# Side-chain changes in a nanobody designed against LicT

The target is the transcription antiterminator LicT from Bacillota, possibly a single domain of it: MQIKKVLNNNVVVVETADQKEMIVMGRGIAFQKKTGDFIQEELIEKTFILETAALSEKLKELLSDIPLAHLRVADDIVQYAQEKLETDLKENIYLTLTDHVNFAISRYKKGFI

The starting nanobody, numbered sequentially along the chain, is: QVKLEESGGGSVQTGGSLRLTCAASGRTSRVQAMGWFRQAPGKEREFVSGILLSVGATGYADSVKGRFTISRDNAKNTVDLQMNSLKPEDTAIYYCAAHNRESLQILREGGKYWGQGTQVTVSS

The predicted pose of the binder on its target:
């Protein structure tokens, strides 16, 4: 998987062999990497296939600004919900939940210590 | 709700080869990572190899790098472990493991779902 864009140290956009974009997340996955480089695949923690241009841009913006720890919490919540509901959640629900979880954690840390 | 069944275990001489297969059934759409662990008599279970089903990324324990190859067949919901250049130290019960997280690092810590295990014996 070849890096198309680095969003932050833990999040990259890659291009697959069939020219589809994916967002790939993992701790340090972009460390000392740039566009055109290949990722260390052992560092992958989550991938997102970008199905529409609108969802792609919103997801890139969201994931570029969120601390990895907050993304991990959101992913755990989604995985738990999908297990308990016995269904796959749509990508726009994932985005909305992730944004709300990150906002809640950020306000808690800033405002209530 | 995920069932894992191992096959392909057996006995082989030092330097020989075996191929293990793990078949996943049930709610496999949530399985994101699969791999192999092993446990020798009197030892703790250890990670051997893993693969991410979506992208095919692989990881190996240092003790098996260059000798073992993990592969997947998503159409069959199977993962194979090709074990070459086997040594007596590779003698163990081999367990298939699966996880619903798309991370080799998490899988290395242990699976969410486990098979019953298959014996691999390497004689000198």
């Amino acid at each position: 998987m070849q890096i198309k864009k680095v969003l932050n140290n833990n999040v990259v956009v890659v291009e697959t062999a069939d020219q589809k974009e994916m967002i790939v997340m993992g701790r340090g996955i972009a460390f000392q990497k740039k566009t055109g480089d290949f990722i260390q695949e052992e560092l992958i923690e989550k991938t997102f296939i970008l199905e529409t241009a609108a969802l792609s841009e919103k997801l890139k913006e969201l994931l570029s600004d969120i601390p990895l720890a907050h993304l991990r919490v959101a992913d755990d919540i989604v995985q738990y919900a999908q297990e308990k509901l016995e269904t796959d959640l749509k990508e726009n629900i994932y985005l909305t939940l992730t944004d709300h979880v990150n906002f809640a954690i950020s306000r808690y840390k800033k405002g209530f210590i | 709700q995920v069932k894992l069944e191992e096959s392909g275990g057996g006995s082989v001489q030092t330097g020989g080869s075996l191929r293990l297969t793990c078949a996943a059934s049930g709610r496999t759409s949530r399985v994101q990572a699969m791999g192999w662990f092993r446990q020798a008599p009197g030892k703790e279970r250890e990670f051997v190899s893993g693969i991410l089903l979506s992208v095919g990324a692989t990881g190996y324990a240092d003790s098996v790098k260059g000798r073992f190859t993990i592969s997947r067949d998503n159409a069959k919901n199977t993962v194979d472990l090709q074990m070459n250049s086997l040594k007596p130290e590779d003698t163990a019960i081999y367990y298939c493991a699966a996880h619903n997280r798309e991370s080799l690092q998490i899988l290395r810590e242990g699976g969410k779902y486990w098979g019953q295990g298959t014996q691999v014996t390497v004689s000198s």

All structures and effects on binding come from evaluating modelled interfaces, and none is measured.

(1) The first mutant carries S54N in CDR2, where the serine only grazes the target's T47. The change is predicted to be neutral, and the parent, the best design so far, is kept. Asparagine also just brushes T47, apparently adding nothing.

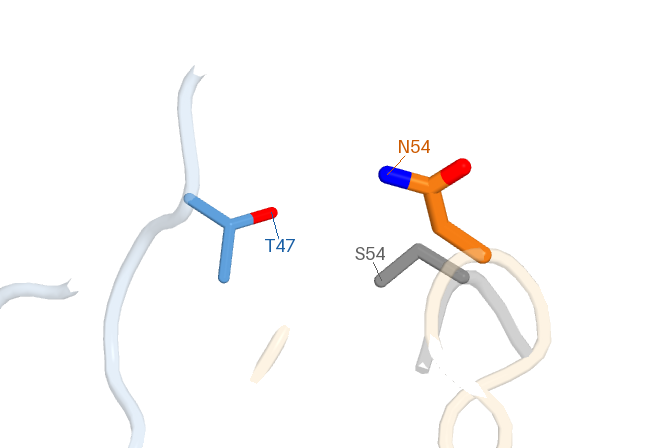
S54N beside the target's T47, with the old side chain gray, the new one orange and the target's residues blue. These views use one predicted model apiece and draw its polar contacts as dashes; the discussion ignores those that don't recur across predictions.

(2) R27W and R30I in CDR1 are combined with R101K in CDR3. On the target, R27 forms a salt bridge with E86, R30 contacts E83 and hydrogen-bonds to the Q82 backbone, and R101 pairs with D75 and D76. Predicted affinity rises, and this mutant becomes the parent. W27 lies against Q82, E83, E86 and T87, I30 lightly touches Q79 and Q82, and K101 keeps the salt bridges. The broad indole ring may account for the gain, but this mutant cannot separate the changes.

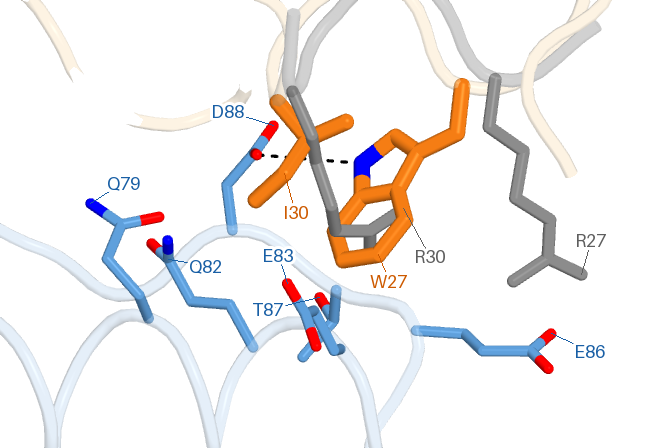
R27W and R30I with the target's Q79, Q82, E83 and E86–D88.

(3) W27R removes that ring from the target's Q82–T87 patch, while E102N and K112R alter CDR3. E102 rests against the target's K46 and T47, hydrogen-bonding to the side chain and backbone of T47, and K112 pairs with E83. The mutant scores far below the parent. No reliable binding mode emerges, and the loss cannot be assigned to any one change.

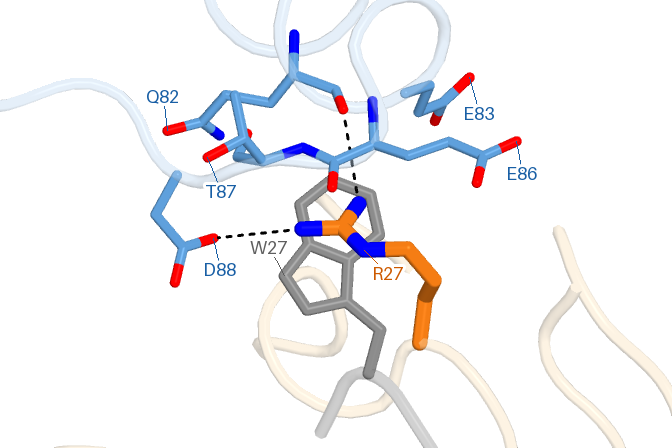
W27R with the target's Q82, E83 and E86–D88.

(4) V55L lengthens a CDR2 side chain that sits against the target's M1 and M22. The change is predicted to be strongly deleterious, and the nanobody can no longer be placed with confidence. The space by these methionines may fit valine but not the longer leucine.

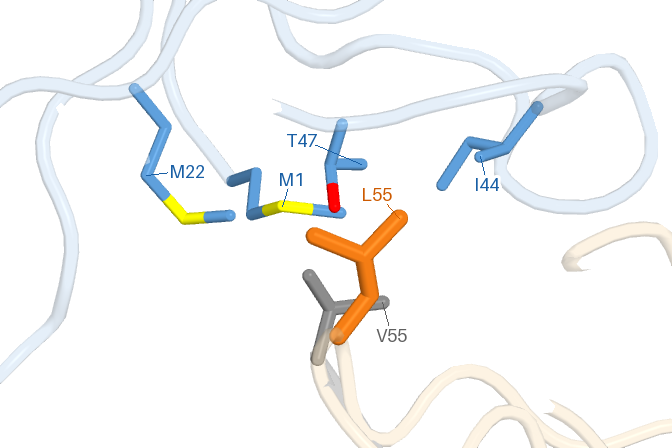
V55L laid onto the parent's pose, with the target's M1, M22, I44 and T47.

(5) This mutant joins S54F, K101R and S103M. The binder's S54 and S103 skim the target's T47 and I44, respectively, and K101 pairs with D75 and D76. By the model, it is much less likely to bind, and its placement is uncertain. The starting design accommodates R101, so crowding by phenylalanine or methionine is the likelier, though unisolated, cause.

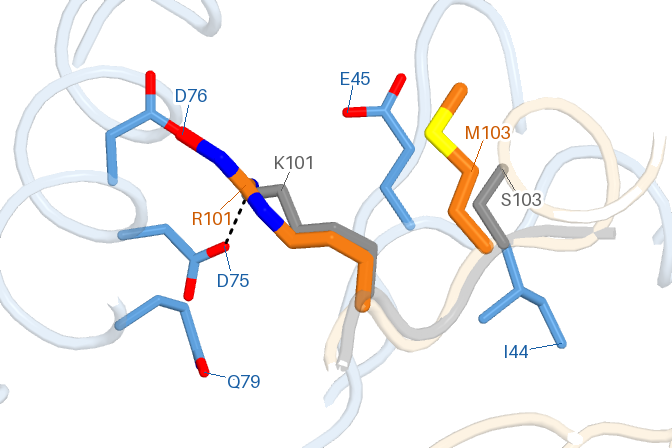
K101R and S103M with the target's I44, E45, D75, D76 and Q79.

(6) S29V replaces a CDR1 serine that hydrogen-bonds to the target's D88. Predicted affinity is essentially unchanged, so the parent stands. Valine packs against D88 instead. Elsewhere, V55 gains contact with the target's T47, Y113 replaces N100 as a hydrogen-bond partner of E83, and W27 leaves Q82 and E83. These gains and losses may cancel.

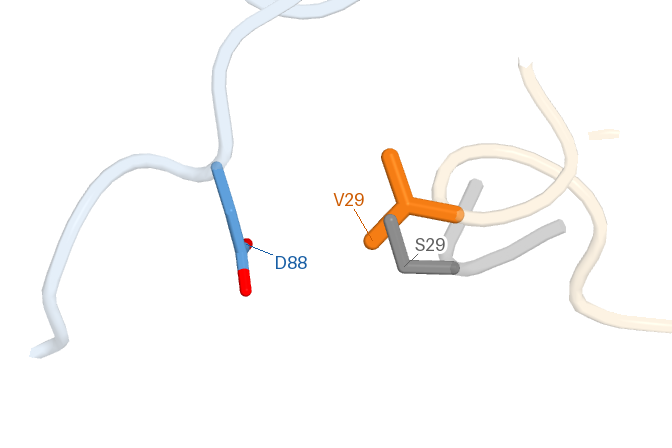
S29V beside the target's D88.

(7) S29N puts an amide in place of the same hydroxyl that bonds to the target's D88. The change is predicted to be beneficial and is carried forward. N29 retains the hydrogen bond, and the backbone of the binder's Q1 now bonds to the target's E86. Y113 packs against and hydrogen-bonds to E83, which loses contact with W27 and N100. Asparagine may preserve the polar link while letting its neighbours settle more favorably.

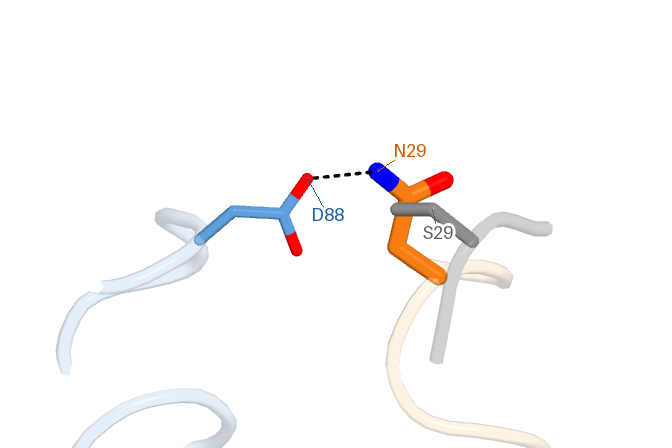
S29N beside the target's D88.

(8) E102H replaces the glutamate that lies along the target's K46 and hydrogen-bonds to T47. Predicted affinity falls sharply, and the model finds no dependable pose. A shorter, largely uncharged ring probably cannot reproduce the carboxylate's fit against this strand.

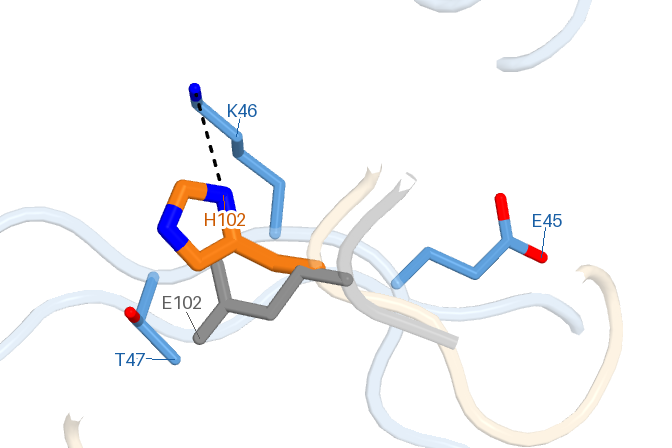
E102H with the target's E45, K46 and T47.

(9) W27R is now made alone, in a parent whose tryptophan covers the target's E86, T87 and D88. The mutant scores below the parent. Arginine touches only E86, and the contacts of the binder's Q1 with E86 and I30 with Q82 disappear, as does the packing of Y113 on E83. Although this loop is acidic, a broad ring seems to serve it better than a positive charge.

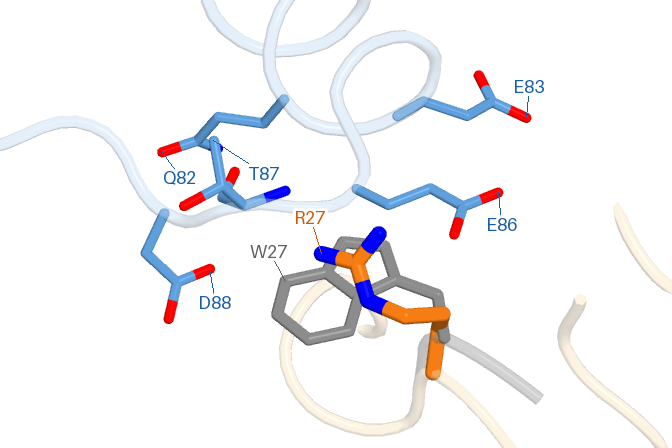
W27R with the target's Q82, E83 and E86–D88.

(10) L52F, S54G and K112R are introduced together. In the parent, L52 rests on the target's I44, S54 grazes T47, and K112 forms a salt bridge with E83. The combination is predicted to be highly deleterious and yields no trustworthy complex. Added bulk, a looser CDR2 or altered salt-bridge geometry could each contribute.

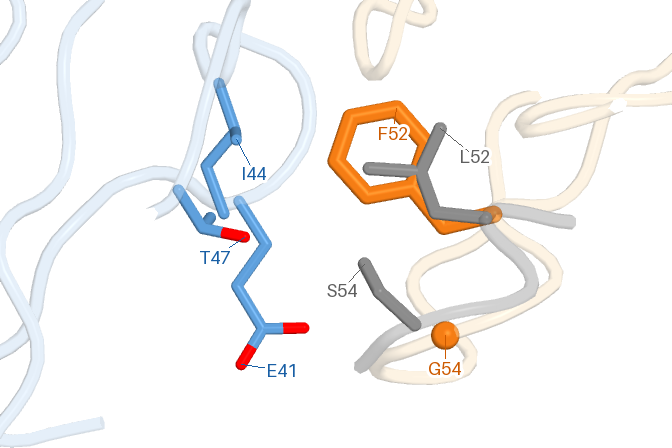
L52F and S54G with the target's E41, I44 and T47.

(11) L52W alone enlarges the side chain that meets the target's I44. The model rates this mutant far less likely to bind and cannot settle on a pose. The site probably lacks room for an aromatic ring, which would also fit the preceding result with phenylalanine.

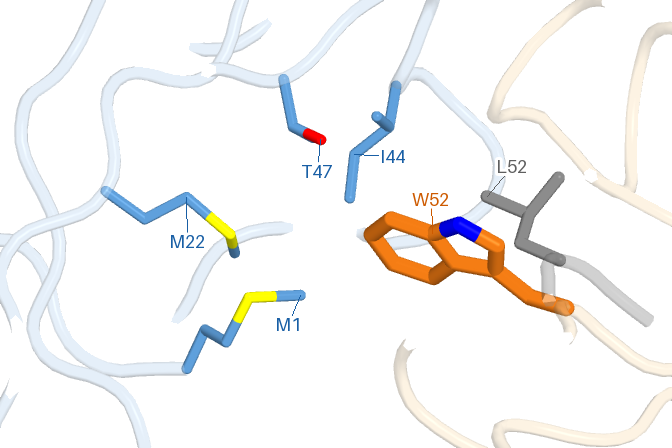
L52W with the target's M1, M22, I44 and T47.

(12) S54T, S103T and Y113G come next. S54 lightly touches the target's T47 and S103 its I44 and E45, whereas Y113 both packs against and hydrogen-bonds to E83. Predicted affinity drops steeply, with no well-defined interface. Removing the tyrosine gives up the most contact, but the branched threonines may also matter.

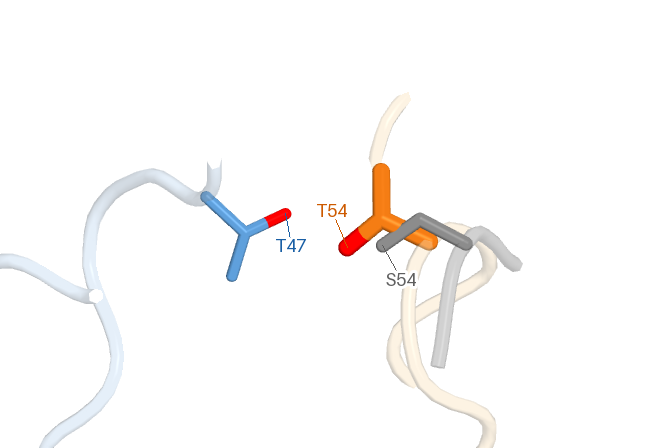
S54T laid onto the parent's pose, beside the target's T47.

(13) E102Y places a phenol where glutamate engages the target's K46 and T47. This mutant scores well below the parent and has no convincing placement. Tyrosine can hydrogen-bond but, like histidine, it probably has the wrong shape here, and it lacks the negative charge.

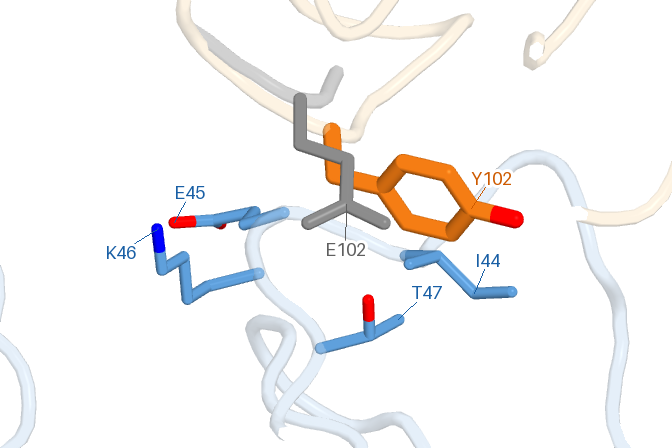
E102Y with the target's I44–T47.

(14) I30Y changes a CDR1 residue that now lies against the target's helical Q79, Q82 and E83. It is predicted to be strongly deleterious. Y30 packs against and hydrogen-bonds to E83 but loses Q79 and Q82, and the binder's Y113 stops packing on E83. The tyrosines may compete for that glutamate, though the contacts do not fully explain so large a loss.

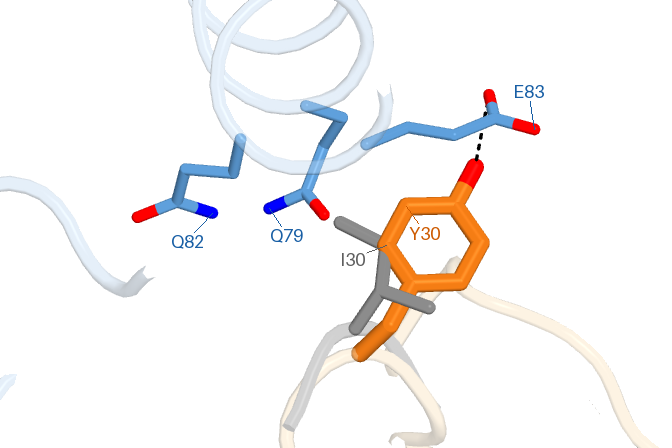
I30Y with the target's Q79, Q82 and E83.

(15) Y113A trims away the ring and hydroxyl that engage the target's E83. By the model, binding becomes less likely. Alanine makes no consistent contact, and the binder's N100 regains its hydrogen bond to E83, apparently without making up for the tyrosine.

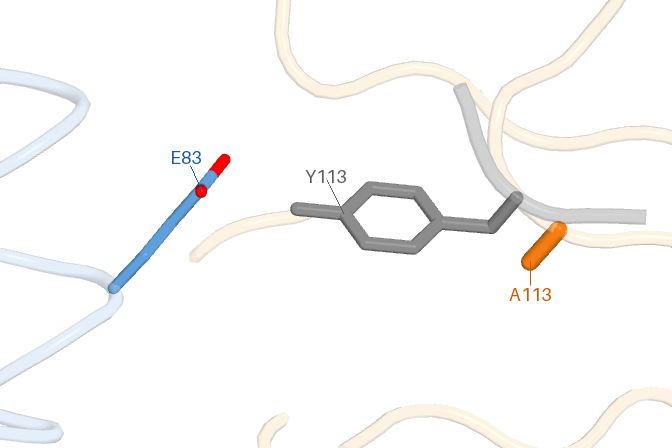
Y113A beside the target's E83.

(16) Y113G, this time alone, removes the whole side chain facing the target's E83. Predicted affinity falls a long way, and no reliable pose remains. Glycine probably adds CDR3 flexibility to the loss of contact seen with alanine. This change could by itself account for the result with mutant 12.

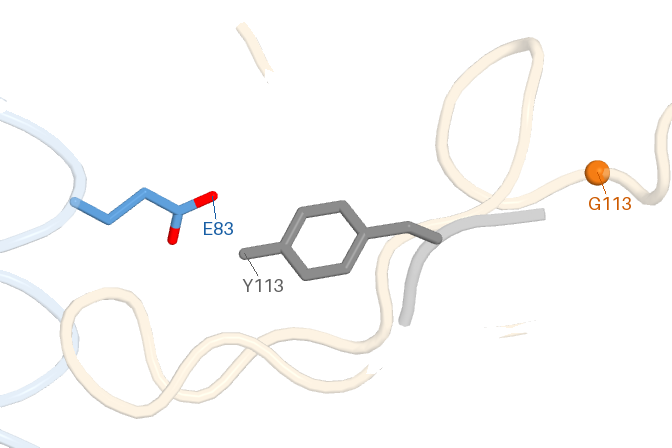
Y113G laid onto the parent's pose, beside the target's E83.

(17) E102Q keeps the shape of the glutamate at the target's K46 and T47 but removes its charge. The mutant scores below the parent. Q102 preserves the packing and hydrogen bonds, although the binder's Y113 no longer packs on E83. The milder loss than with histidine or tyrosine suggests that shape maintains the pose, while the charge, perhaps attracted to K46, adds predicted affinity.

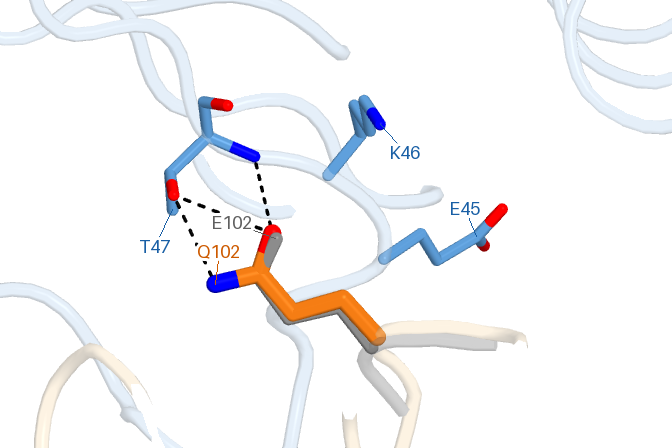
E102Q with the target's E45, K46 and T47.

(18) S54K substitutes a long, basic side chain for the serine that skims the target's T47. The change is predicted to be beneficial and is retained. K54 hydrogen-bonds to the side chain and backbone of T47. Lysine probably has the reach and flexibility to make bonds that serine and asparagine do not.

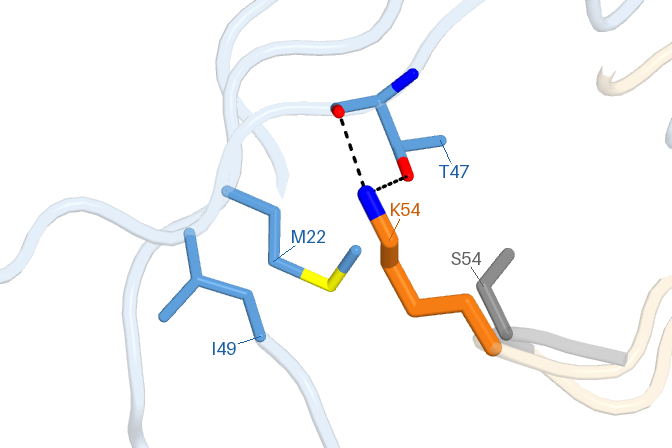
S54K with the target's M22, T47 and I49.

Mutant 18 is the best design overall, carrying R27W, S29N, R30I, S54K and R101K. It scores far above the starting nanobody, and its interface is modelled with confidence. Its sequence is: QVKLEESGGGSVQTGGSLRLTCAASGWTNIVQAMGWFRQAPGKEREFVSGILLKVGATGYADSVKGRFTISRDNAKNTVDLQMNSLKPEDTAIYYCAAHNKESLQILREGGKYWGQGTQVTVSS

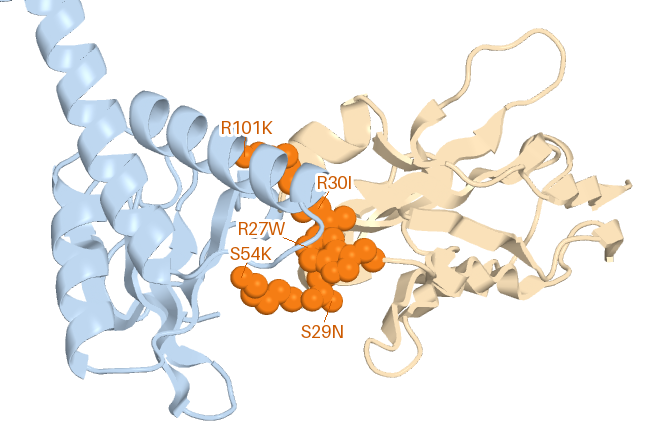
The final complex, with the target pale blue, the binder pale orange and the side chains that differ from the start as orange spheres.

The predictions favor a binder that holds two regions of LicT. At the target's K46–T47 strand, they favor glutamate at binder position 102 and a long hydrogen-bond donor, lysine, at 54. The nearby hydrophobic M1, M22 and I44 are best met by modest aliphatic side chains, the binder's V55 and L52.

Along the target's Q79–D88 helix and loop, the predictions favor tryptophan at binder position 27, asparagine at 29 facing D88, isoleucine rather than tyrosine at 30, and tyrosine at 113 against E83. The binder's K101 and K112 supply salt bridges to D75, D76 and E83, although neither is changed in isolation. The changes to avoid, by the model, are added bulk at binder positions 52 and 55, a ring or loss of charge at 102, arginine at 27 and truncation at 113.